# Nanobody mutations at the interface with an Arm DNA-binding domain-containing protein

The target is an Arm DNA-binding domain-containing protein from Enterobacteriaceae.

Target sequence: MKLFRFSKVKIAELPTPEHGQVEYGDTEVNGLRVRVGSSGVKSFCISRKRNGKFIRATLGRFPDLSVDNARAIAMVLLGEVATTGINPNIAKRTNNKAM

Starting nanobody, numbered sequentially along the chain: DVQLVESGGGLVQPGGSLRLSCAASGFTSSIRIMGWFRQAPGKEREFIGAIVVSIGIPYYAISERGRFTISRDNSKNTLYLQMNSLRPEDTAVYYCAATKSPVPAGNEPGSYDYWGQGTLVTVSS

Structure prediction before any mutation:
């Protein structure tokens, strides 16, 4: 899976696949992805593997959902605020600088 | 210890609009995510969208084509679903859901701890 720092311009320029869909990952927020379908629809999603299970949720369409808002949602759903009672390593990150 | 009560369902003609409300009461300060689901007869419960309470930003199922808007009134602890351009296939029982655990399986019913009783929306044609 190709990674890049998400921006409105770069996401708008992503190629439309002939078949199926292609996912790209954000370098700023680990687990945030943009999915480009063969119809040209671009959508944000999150994906994280926990205890052998994939946690996956679709967040909404680009550009209706902005990069900044998609990152904010992803950080809550995947990050330290989202980890109450789940993973002590993520609780440690609450005291760190912005990622 | 959290109670959710949906209201605003009813009969509406195709092309019409309806706003659903979900009032939350009890120990609501620890709620992280609130969301809307629906269940048509004979079908599985389908995710519509959710709002991240701490930042007030909604997100939606990819199948949603911009007809539905989720918002929340912090002062009233009430979640809303504004539904526009309704179609007969939108006929379903609509459920409000909430969780204190923001674990990211937010599209699945099993990710939510608290549920309302549901409100019926019928779009007749």
């Amino acid at each position: 899976m190709k990674l890049f720092r998400f921006s409105k311009v770069k996401i708008a320029e992503l190629p439309t696949p002939e078949h199926g869909q292609v996912e790209y990952g954000d370098t700023e927020v680990n687990g945030l992805r943009v999915r480009v379908g063969s119809s040209g629809v671009k959508s944000f999603c999150i994906s994280r593997k926990r205890n052998g299970k994939f946690i996956r949720a679709t967040l909404g369409r680009f550009p209706d959902l902005s990069v900044d808002n998609a990152r904010a949602i992803a950080m809550v759903l995947l990050g330290e605020v989202a980890t109450t009672g789940i993973n002590p390593n993520i609780a440690k990150r609450t005291n760190n600088k912005a990622m | 210890d959290v109670q959710l009560v949906e209201s605003g369902g009813g009969l509406v003609q195709p092309g019409g609009s309806l706003r659903l409300s979900c009032a939350a009461s009890g120990f609501t300060s620890s709620i992280r995510i609130m969301g809307w689901f629906r269940q048509a007869p004979g079908k599985e419960r389908e995710f519509i969208g959710a709002i991240v309470v701490s930042i007030g930003i909604p997100y939606y199922a990819i199948s949603e084509r911009g007809r539905f808007t989720i918002s929340r009134d912090n002062s009233k602890n009430t979640l809303y679903l504004q539904m526009n351009s309704l179609r007969p296939e939108d006929t379903a029982v609509y459920y409000c859901a909430a969780t204190k655990s923001p674990v990211p399986a937010g599209n699945e019913p099993g990710s939510y701890d608290y549920w309302g009783q549901g409100t019926l929306v019928t779009v007749s044609s």

All structures and changes in binding described here come from computation, not from measurement.

## CDR2 and the target helix

The first variant changes binder serine 54 to arginine, isoleucine 57 to valine and serine 101 to asparagine, and its predicted binding is far weaker than that of the starting design. Originally, Ile57 in CDR2 rests against Asn69 and Ile73 of a target helix, Ser54 grazes target Val76, and Ser101 in CDR3 has no steady contact. The variant cannot be placed on the target with confidence, and the loss cannot be assigned to any one mutation. The starting design remains the incumbent, the best so far and the basis for the next variant.

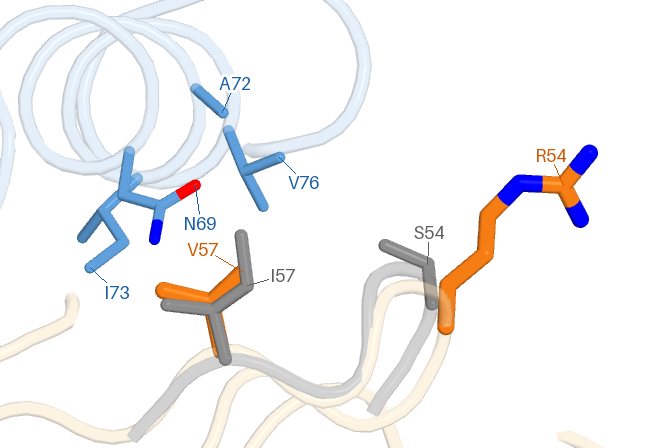
Isoleucine 57 to valine and serine 54 to arginine, laid onto the earlier pose near target Asn69, Ile73 and Val76, with old side chains gray, new ones orange and target residues blue. Dashes in these pictures mark polar contacts in a single prediction; some don't hold up in repeat predictions, and the text doesn't count them.

Changing binder isoleucine 57 to valine alone also comes out far behind in the prediction. The contacts with target Asn69 and Ile73 give way to an uncertain pose. Valine is branched and nonpolar like isoleucine but one carbon smaller, which suggests that the full reach of Ile57 matters against this helix.

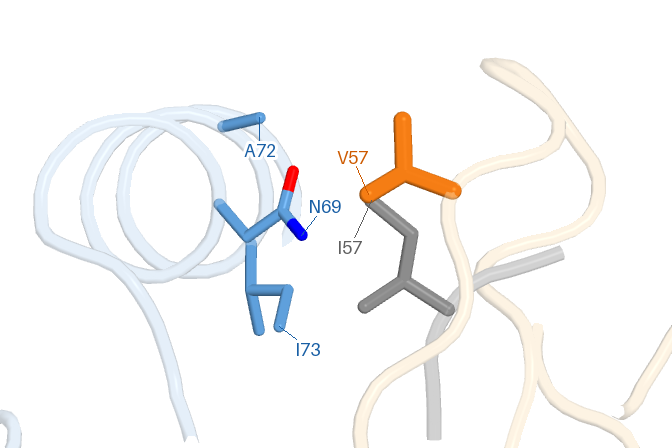
Isoleucine 57 to valine, beside target Asn69, Ala72 and Ile73.

With binder isoleucine 57 changed to asparagine, predicted binding is again much weaker, and no reliable pose emerges. A polar amide is probably a poor partner for the hydrocarbon side chain of target Ile73. Both replacements reduce the nonpolar surface offered to the helix, a plausible common cause, and Ile57 is kept.

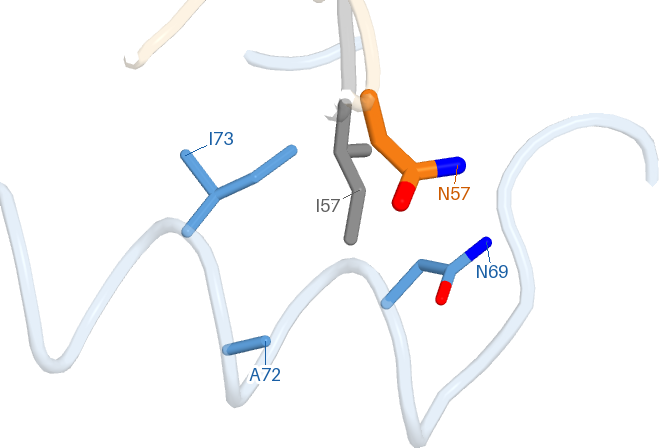
Isoleucine 57 to asparagine, overlaid on the earlier pose with target Asn69, Ala72 and Ile73.

## CDR3 between the strands and the helix

The mutation of binder valine 103 to phenylalanine comes out ahead in the prediction. Val103 only brushes target Ile55 and Leu77, whereas Phe103 lies against Arg50 and Ile55 on the target's strands. The larger ring appears to span a gap that valine leaves open, and an aromatic face suits both an isoleucine and the long side chain of an arginine. This variant becomes the incumbent.

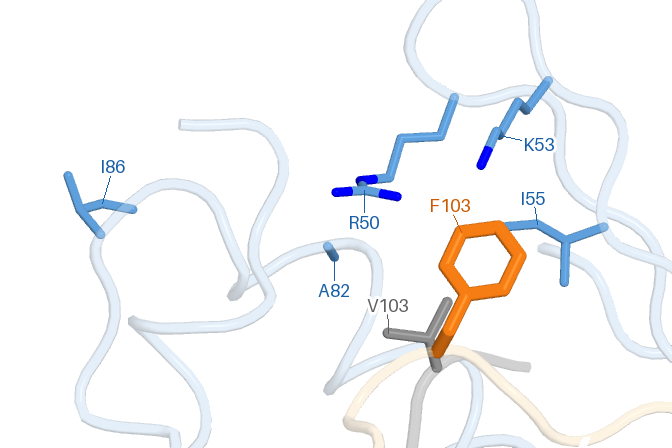
Valine 103 to phenylalanine, with target Arg50, Lys53 and Ile55.

Next door, changing binder proline 102 to arginine makes predicted binding far weaker. Pro102 has only a glancing contact with target Leu77, and the variant has no dependable pose to examine. A long, positively charged side chain may be hard to accommodate here, although the contacts do not establish the cause.

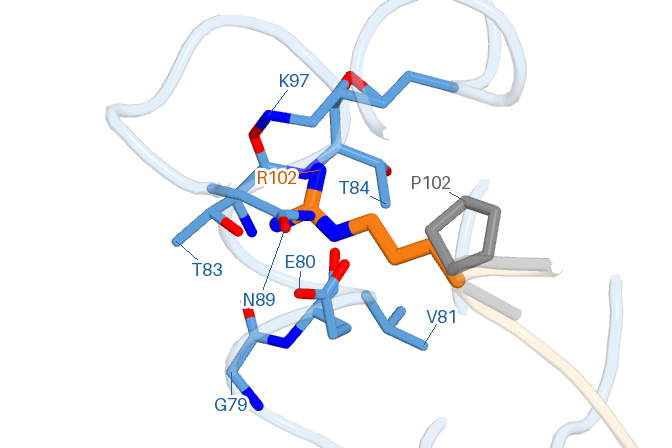
Proline 102 to arginine, laid onto the earlier pose near target Glu80, Val81, Thr84 and Lys97.

## The nonpolar surface around target Ile73 and Val76

Mutating binder isoleucine 55 to leucine weakens predicted binding. Either side chain meets target Ala72, Ile73 and Val76, but with leucine the nanobody sits differently on the target. Since the two residues have the same size and differ in branching, the result suggests that shape matters here as well as nonpolar character.

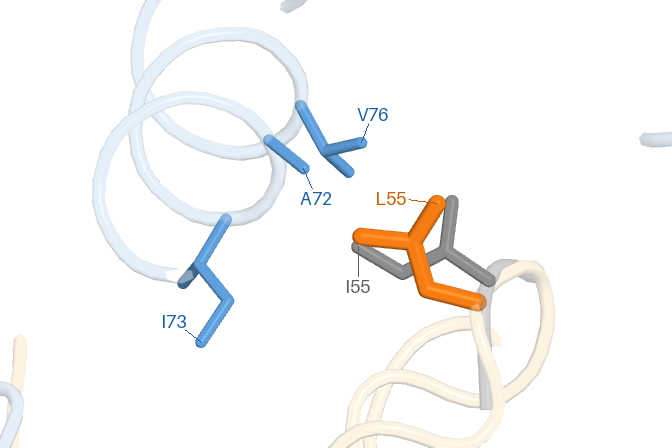
Binder isoleucine 55 to leucine, against target Ala72, Ile73 and Val76.

Predicted binding is about unchanged when binder tyrosine 59 is mutated to phenylalanine. Both rings contact target Leu59 and Ile73, so the tyrosine hydroxyl seems to contribute little. The incumbent keeps Tyr59.

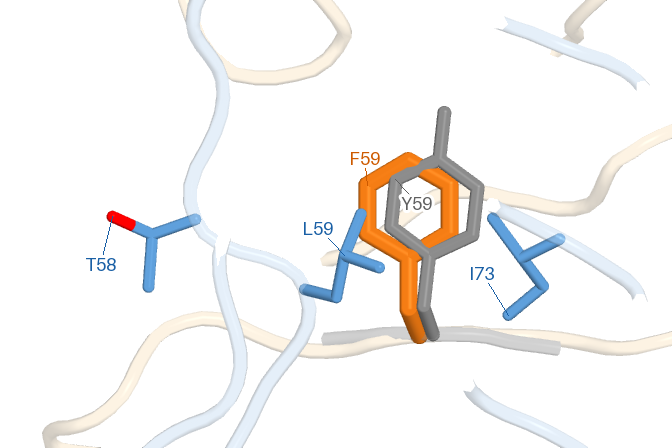
Tyrosine 59 to phenylalanine, beside target Thr58, Leu59 and Ile73.

A variant combining binder tyrosine 59 to methionine, phenylalanine 103 to leucine and alanine 105 to valine falls far behind in the prediction. In the incumbent, Tyr59 lies on target Leu59 and Ile73, Phe103 on target Arg50 and Ile55, and Ala105 just reaches target Ala57. The variant's placement is too uncertain to assign new contacts. Removing two aromatic rings could be costly, as could added bulk at position 105, but these effects are not separated.

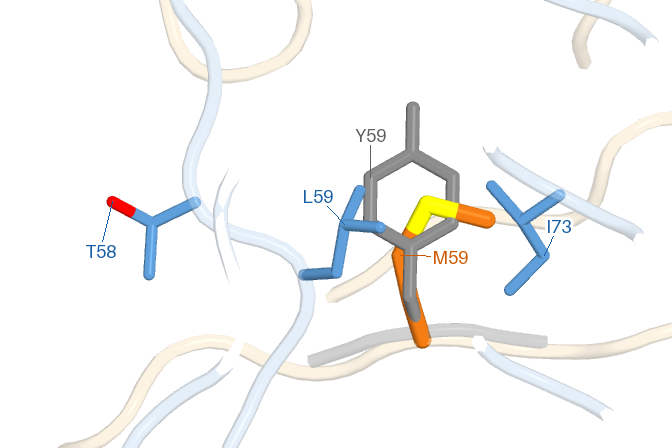
Tyrosine 59 to methionine, superimposed on the earlier pose with target Thr58, Leu59 and Ile73.

Changing binder serine 54 to phenylalanine gives much weaker predicted binding. The light contact of Ser54 with target Val76 is replaced by a complex that cannot be modelled confidently. Both this variant and the earlier one containing Arg54 fit a preference for a small residue, though the earlier one also carries Val57, which is damaging by itself.

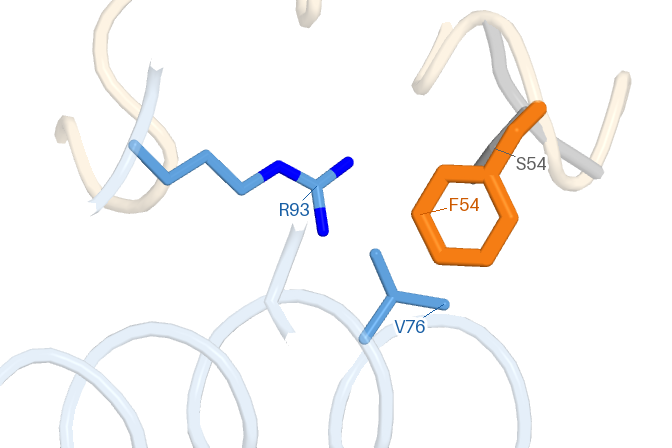
Serine 54 to phenylalanine, laid onto the earlier pose near target Val76 and Arg93.

## CDR1, CDR3 and the surroundings of target Leu77

In CDR1, the mutation of arginine 32 to tyrosine comes out far behind in the prediction. Binder Arg32 skims target Val76, while Tyr32 holds no steady contact and the nanobody moves to a different pose. So slight an original contact does not readily explain so large a loss, and the arginine may matter indirectly.

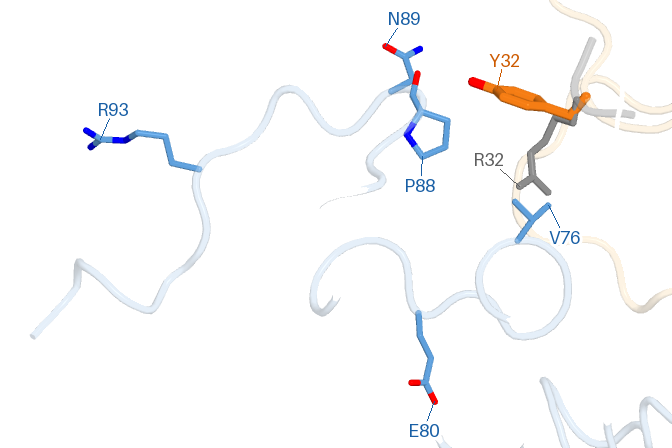
Arginine 32 to tyrosine, with target Val76, Glu80 and Arg93.

Mutating binder lysine 100 to glutamine leaves the prediction roughly level. Neither side chain engages the target consistently, so the positive charge appears dispensable. Elsewhere, binder Pro104 loses its contact with target Leu77 at no evident net cost. The mutation is not carried forward.

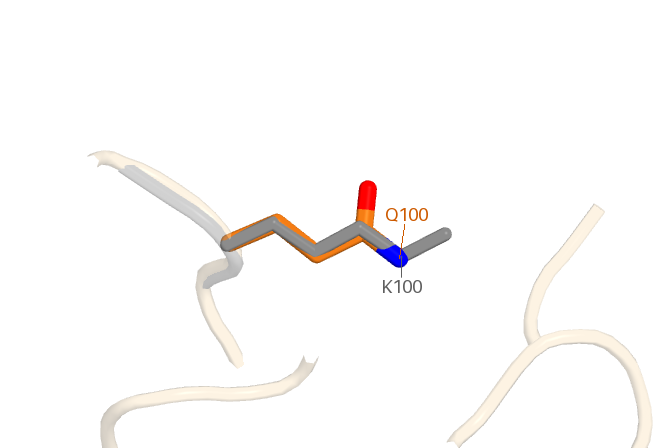
Lysine 100 to glutamine, with the old binder laid onto the new pose and no target residue close enough to draw.

When binder proline 102 is changed to glutamine, predicted binding stays about the same, and the incumbent stands. Gln102, like proline, makes only marginal contact with target Leu77. The proline ring therefore seems unnecessary, and the earlier loss with arginine more likely reflects that residue's charge or greater size.

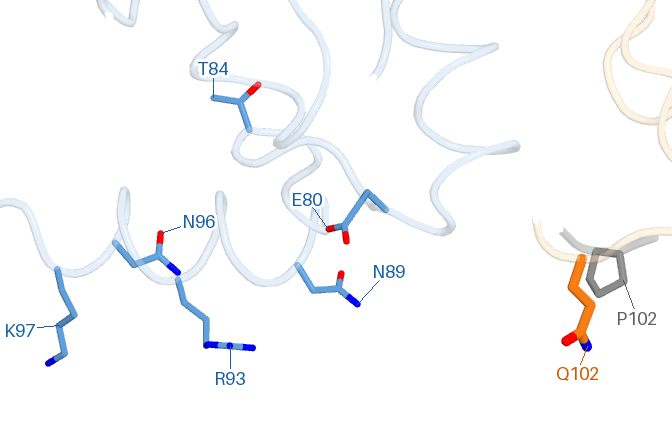
Proline 102 to glutamine, near target Glu80, Thr84, Asn89 and Lys97.

Together, binder serine 30 to asparagine, glycine 56 to asparagine and proline 104 to serine make predicted binding stronger. Positions 30 and 56 have no stable target contact before or after, and Ser104 touches target Leu77 more lightly than Pro104 does. Meanwhile, binder Val52 gains a contact with target Leu77, and binder Phe103 loses its contact with target Ile55. The loops may settle differently, but the contacts give no clear explanation and no single mutation can be credited. All three pass into the new incumbent alongside Phe103.

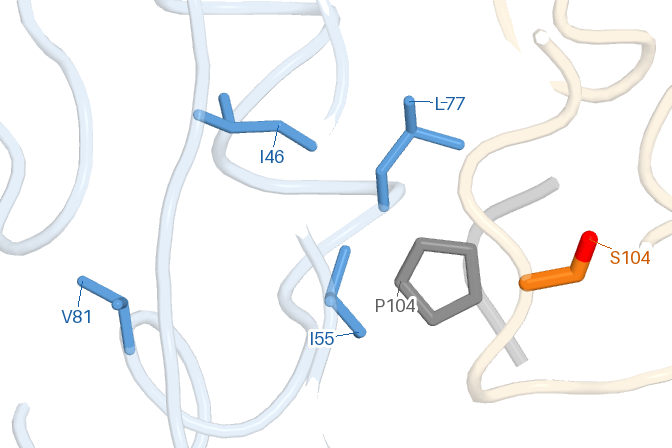
Proline 104 to serine, among target Ile46, Ile55, Leu77 and Val81.

The change of binder tyrosine 59 to isoleucine comes out behind this incumbent in the prediction. Tyr59 now reaches target Leu59, Ile73 and Leu77, whereas Ile59 falls short of Leu77. Binder Val52 also parts from target Leu77, and binder Ile62 from target Ser43. Given that phenylalanine is tolerated in the earlier background, a broad aromatic ring probably fills this site better than a shorter, branched side chain.

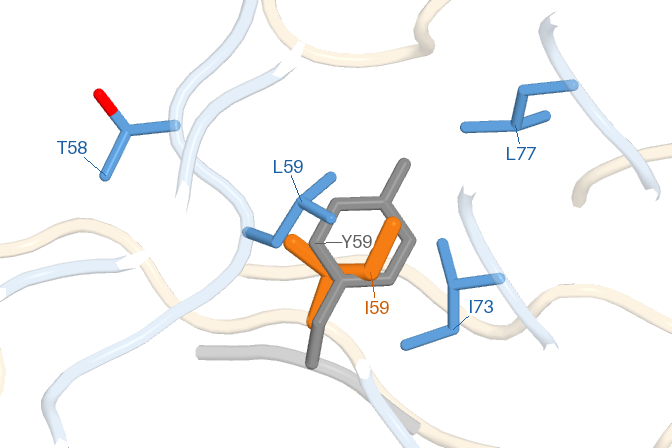
Tyrosine 59 to isoleucine, beside target Thr58, Leu59, Ile73 and Leu77.

## The periphery of CDR3 and CDR1

Mutating binder serine 111 to aspartate puts the variant ahead in the prediction. Neither residue has a lasting contact with the target, but other parts of CDR3 gain them: Phe103 with target Asn51, Ala105 with target Ala57, and Asn107 with target Thr58. Aspartate may favor a loop shape that fits the strands, or its negative charge may suit a target rich in lysine and arginine. Both explanations are inferences. Asp111 joins the incumbent.

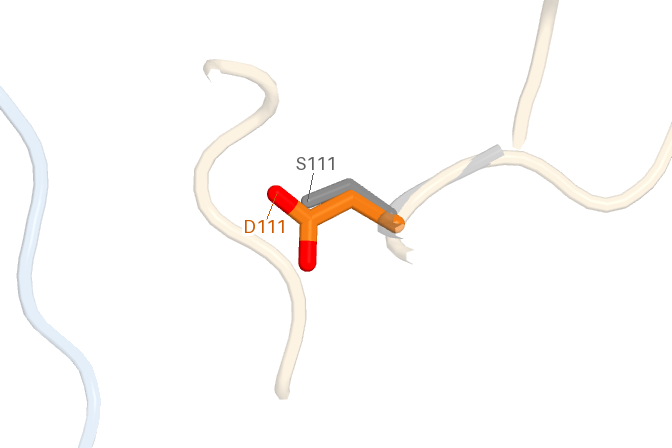
Serine 111 to aspartate, with no target residue near enough to be shown.

Predicted binding weakens when binder arginine 32 is changed to asparagine. Arg32 lightly touches target Val76 and Leu77, and Asn32 grazes only Val76. Binder Phe103 trades target Asn51 for Arg50, Ile55 and Leu78, while binder Ile62 and Ala105 lose target Ser43 and Ala57, respectively. The effects thus extend well beyond CDR1, and the new partners of Phe103 apparently do not make up for the losses.

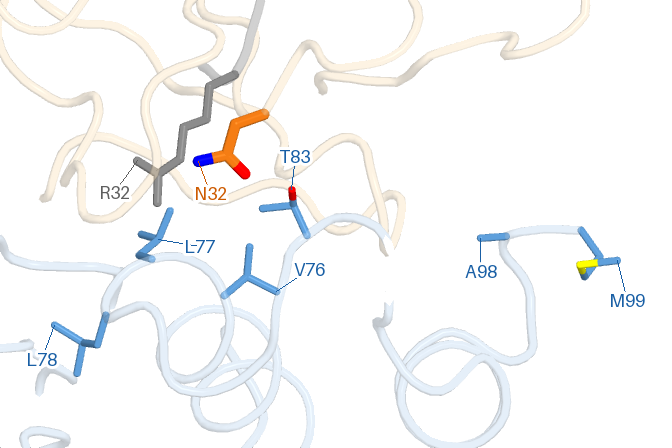
Arginine 32 to asparagine, near target Val76, Leu77 and Leu78.

Binder arginine 32 to tyrosine, now made on the incumbent carrying Asp111, comes out behind in the prediction. This time Tyr32 sits against target Val76 and Leu77 and forms a hydrogen bond to the Val76 backbone. However, binder Val52 loses target Leu77, and binder Phe103 leaves target Asn51 and Lys53 for Gly79. A closer local fit seems to come at the expense of the other loops, and Arg32 is retained.

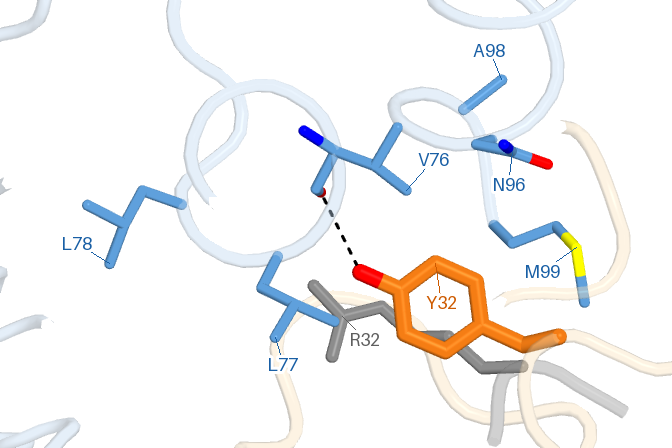
Arginine 32 to tyrosine, alongside target Val76, Leu77 and Leu78.

## CDR3 and the strand at target Thr58

Changing binder asparagine 107 to leucine makes predicted binding far weaker. Asn107 lies against target Ala57 and Thr58 and forms a hydrogen bond to the Thr58 backbone, whereas the leucine variant finds no trustworthy pose. Leucine is similar in size but has no polar side-chain atoms, which points to the amide and its hydrogen bonding as the likely requirement.

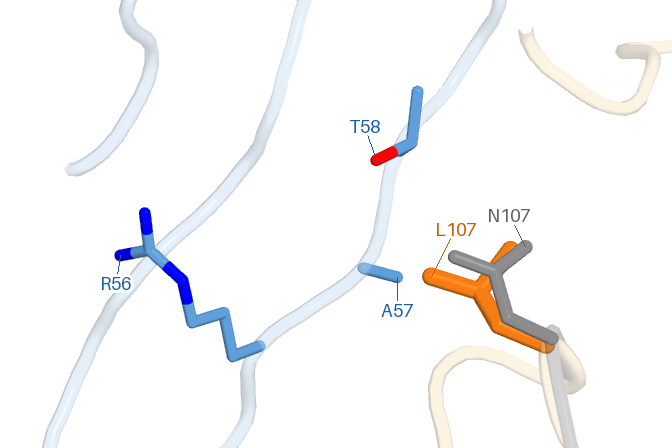
Asparagine 107 to leucine, overlaid on the earlier pose with target Arg56, Ala57 and Thr58.

The mutation of binder asparagine 107 to arginine also lands far behind in the prediction. Arg107 still touches target Ala57 but loses both the contact and the hydrogen bond with Thr58. Binder Ile62, Phe103 and Ala105 also separate from target Ser43, Asn51 and Ala57, respectively. Arginine can donate hydrogen bonds, but it is probably too long to place a donor where asparagine does. The incumbent keeps Asn107.

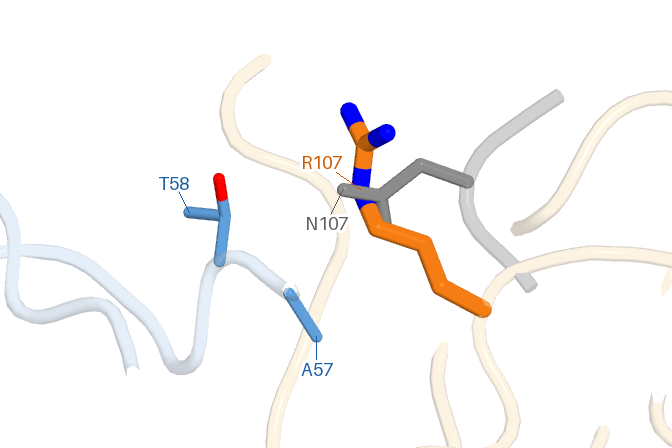
Asparagine 107 to arginine, beside target Ala57 and Thr58.

## The whole interface

The best design overall carries serine 30 to asparagine, glycine 56 to asparagine, valine 103 to phenylalanine, proline 104 to serine and serine 111 to aspartate. Its predicted binding is far stronger than that of the starting nanobody, and its interface is modelled with confidence.

Final sequence: DVQLVESGGGLVQPGGSLRLSCAASGFTSNIRIMGWFRQAPGKEREFIGAIVVSINIPYYAISERGRFTISRDNSKNTLYLQMNSLRPEDTAVYYCAATKSPFSAGNEPGDYDYWGQGTLVTVSS

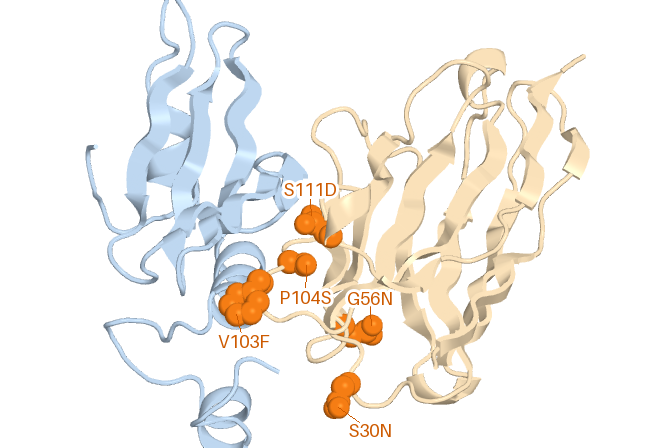
The whole final complex, with the target pale blue, the binder pale orange and the side chains that differ from the start shown as orange spheres.

The predictions favor a binder that covers the target helix from Asn69 to Leu77 with closely fitted nonpolar side chains. Binder Ile33 meets target Leu77, and binder Val52 spans target Ile73, Val76 and Leu77. Binder Ile55 covers target Ala72, Ile73 and Val76, while binder Ile57 rests on target Asn69 and Ile73. Isoleucine is preferred at both 55 and 57, even over a close relative. Binder position 59 favors an aromatic ring against target Leu59 and Ile73, with the hydroxyl apparently optional.

Along the target's strands, the predictions favor phenylalanine at binder position 103, which ends up against target Asn51 and Lys53, and the short amide of binder Asn107, hydrogen-bonded to the backbone of target Thr58. Binder Ala105 adds a contact with target Ala57. In the framework, Ile62 touches target Ser43 and Thr58 and makes a backbone hydrogen bond to target Arg61, which binder Arg65 also contacts despite their like charges. Ile33, Val52, Ile62 and Arg65 of the binder are never varied, so their best side chains remain unknown. Away from direct contact, aspartate is favored over serine at binder position 111.

On the binder, the predictions argue against shortening Ile57 or making it polar, adding bulk at 54, exchanging the ring at 59 for isoleucine, and placing arginine at 102. They also disfavor replacing Arg32 with asparagine or tyrosine, or Asn107 with leucine or arginine. A new contact at the mutated position is not enough by itself, since predicted binding appears to depend on how all the loops fit the helix and strands together.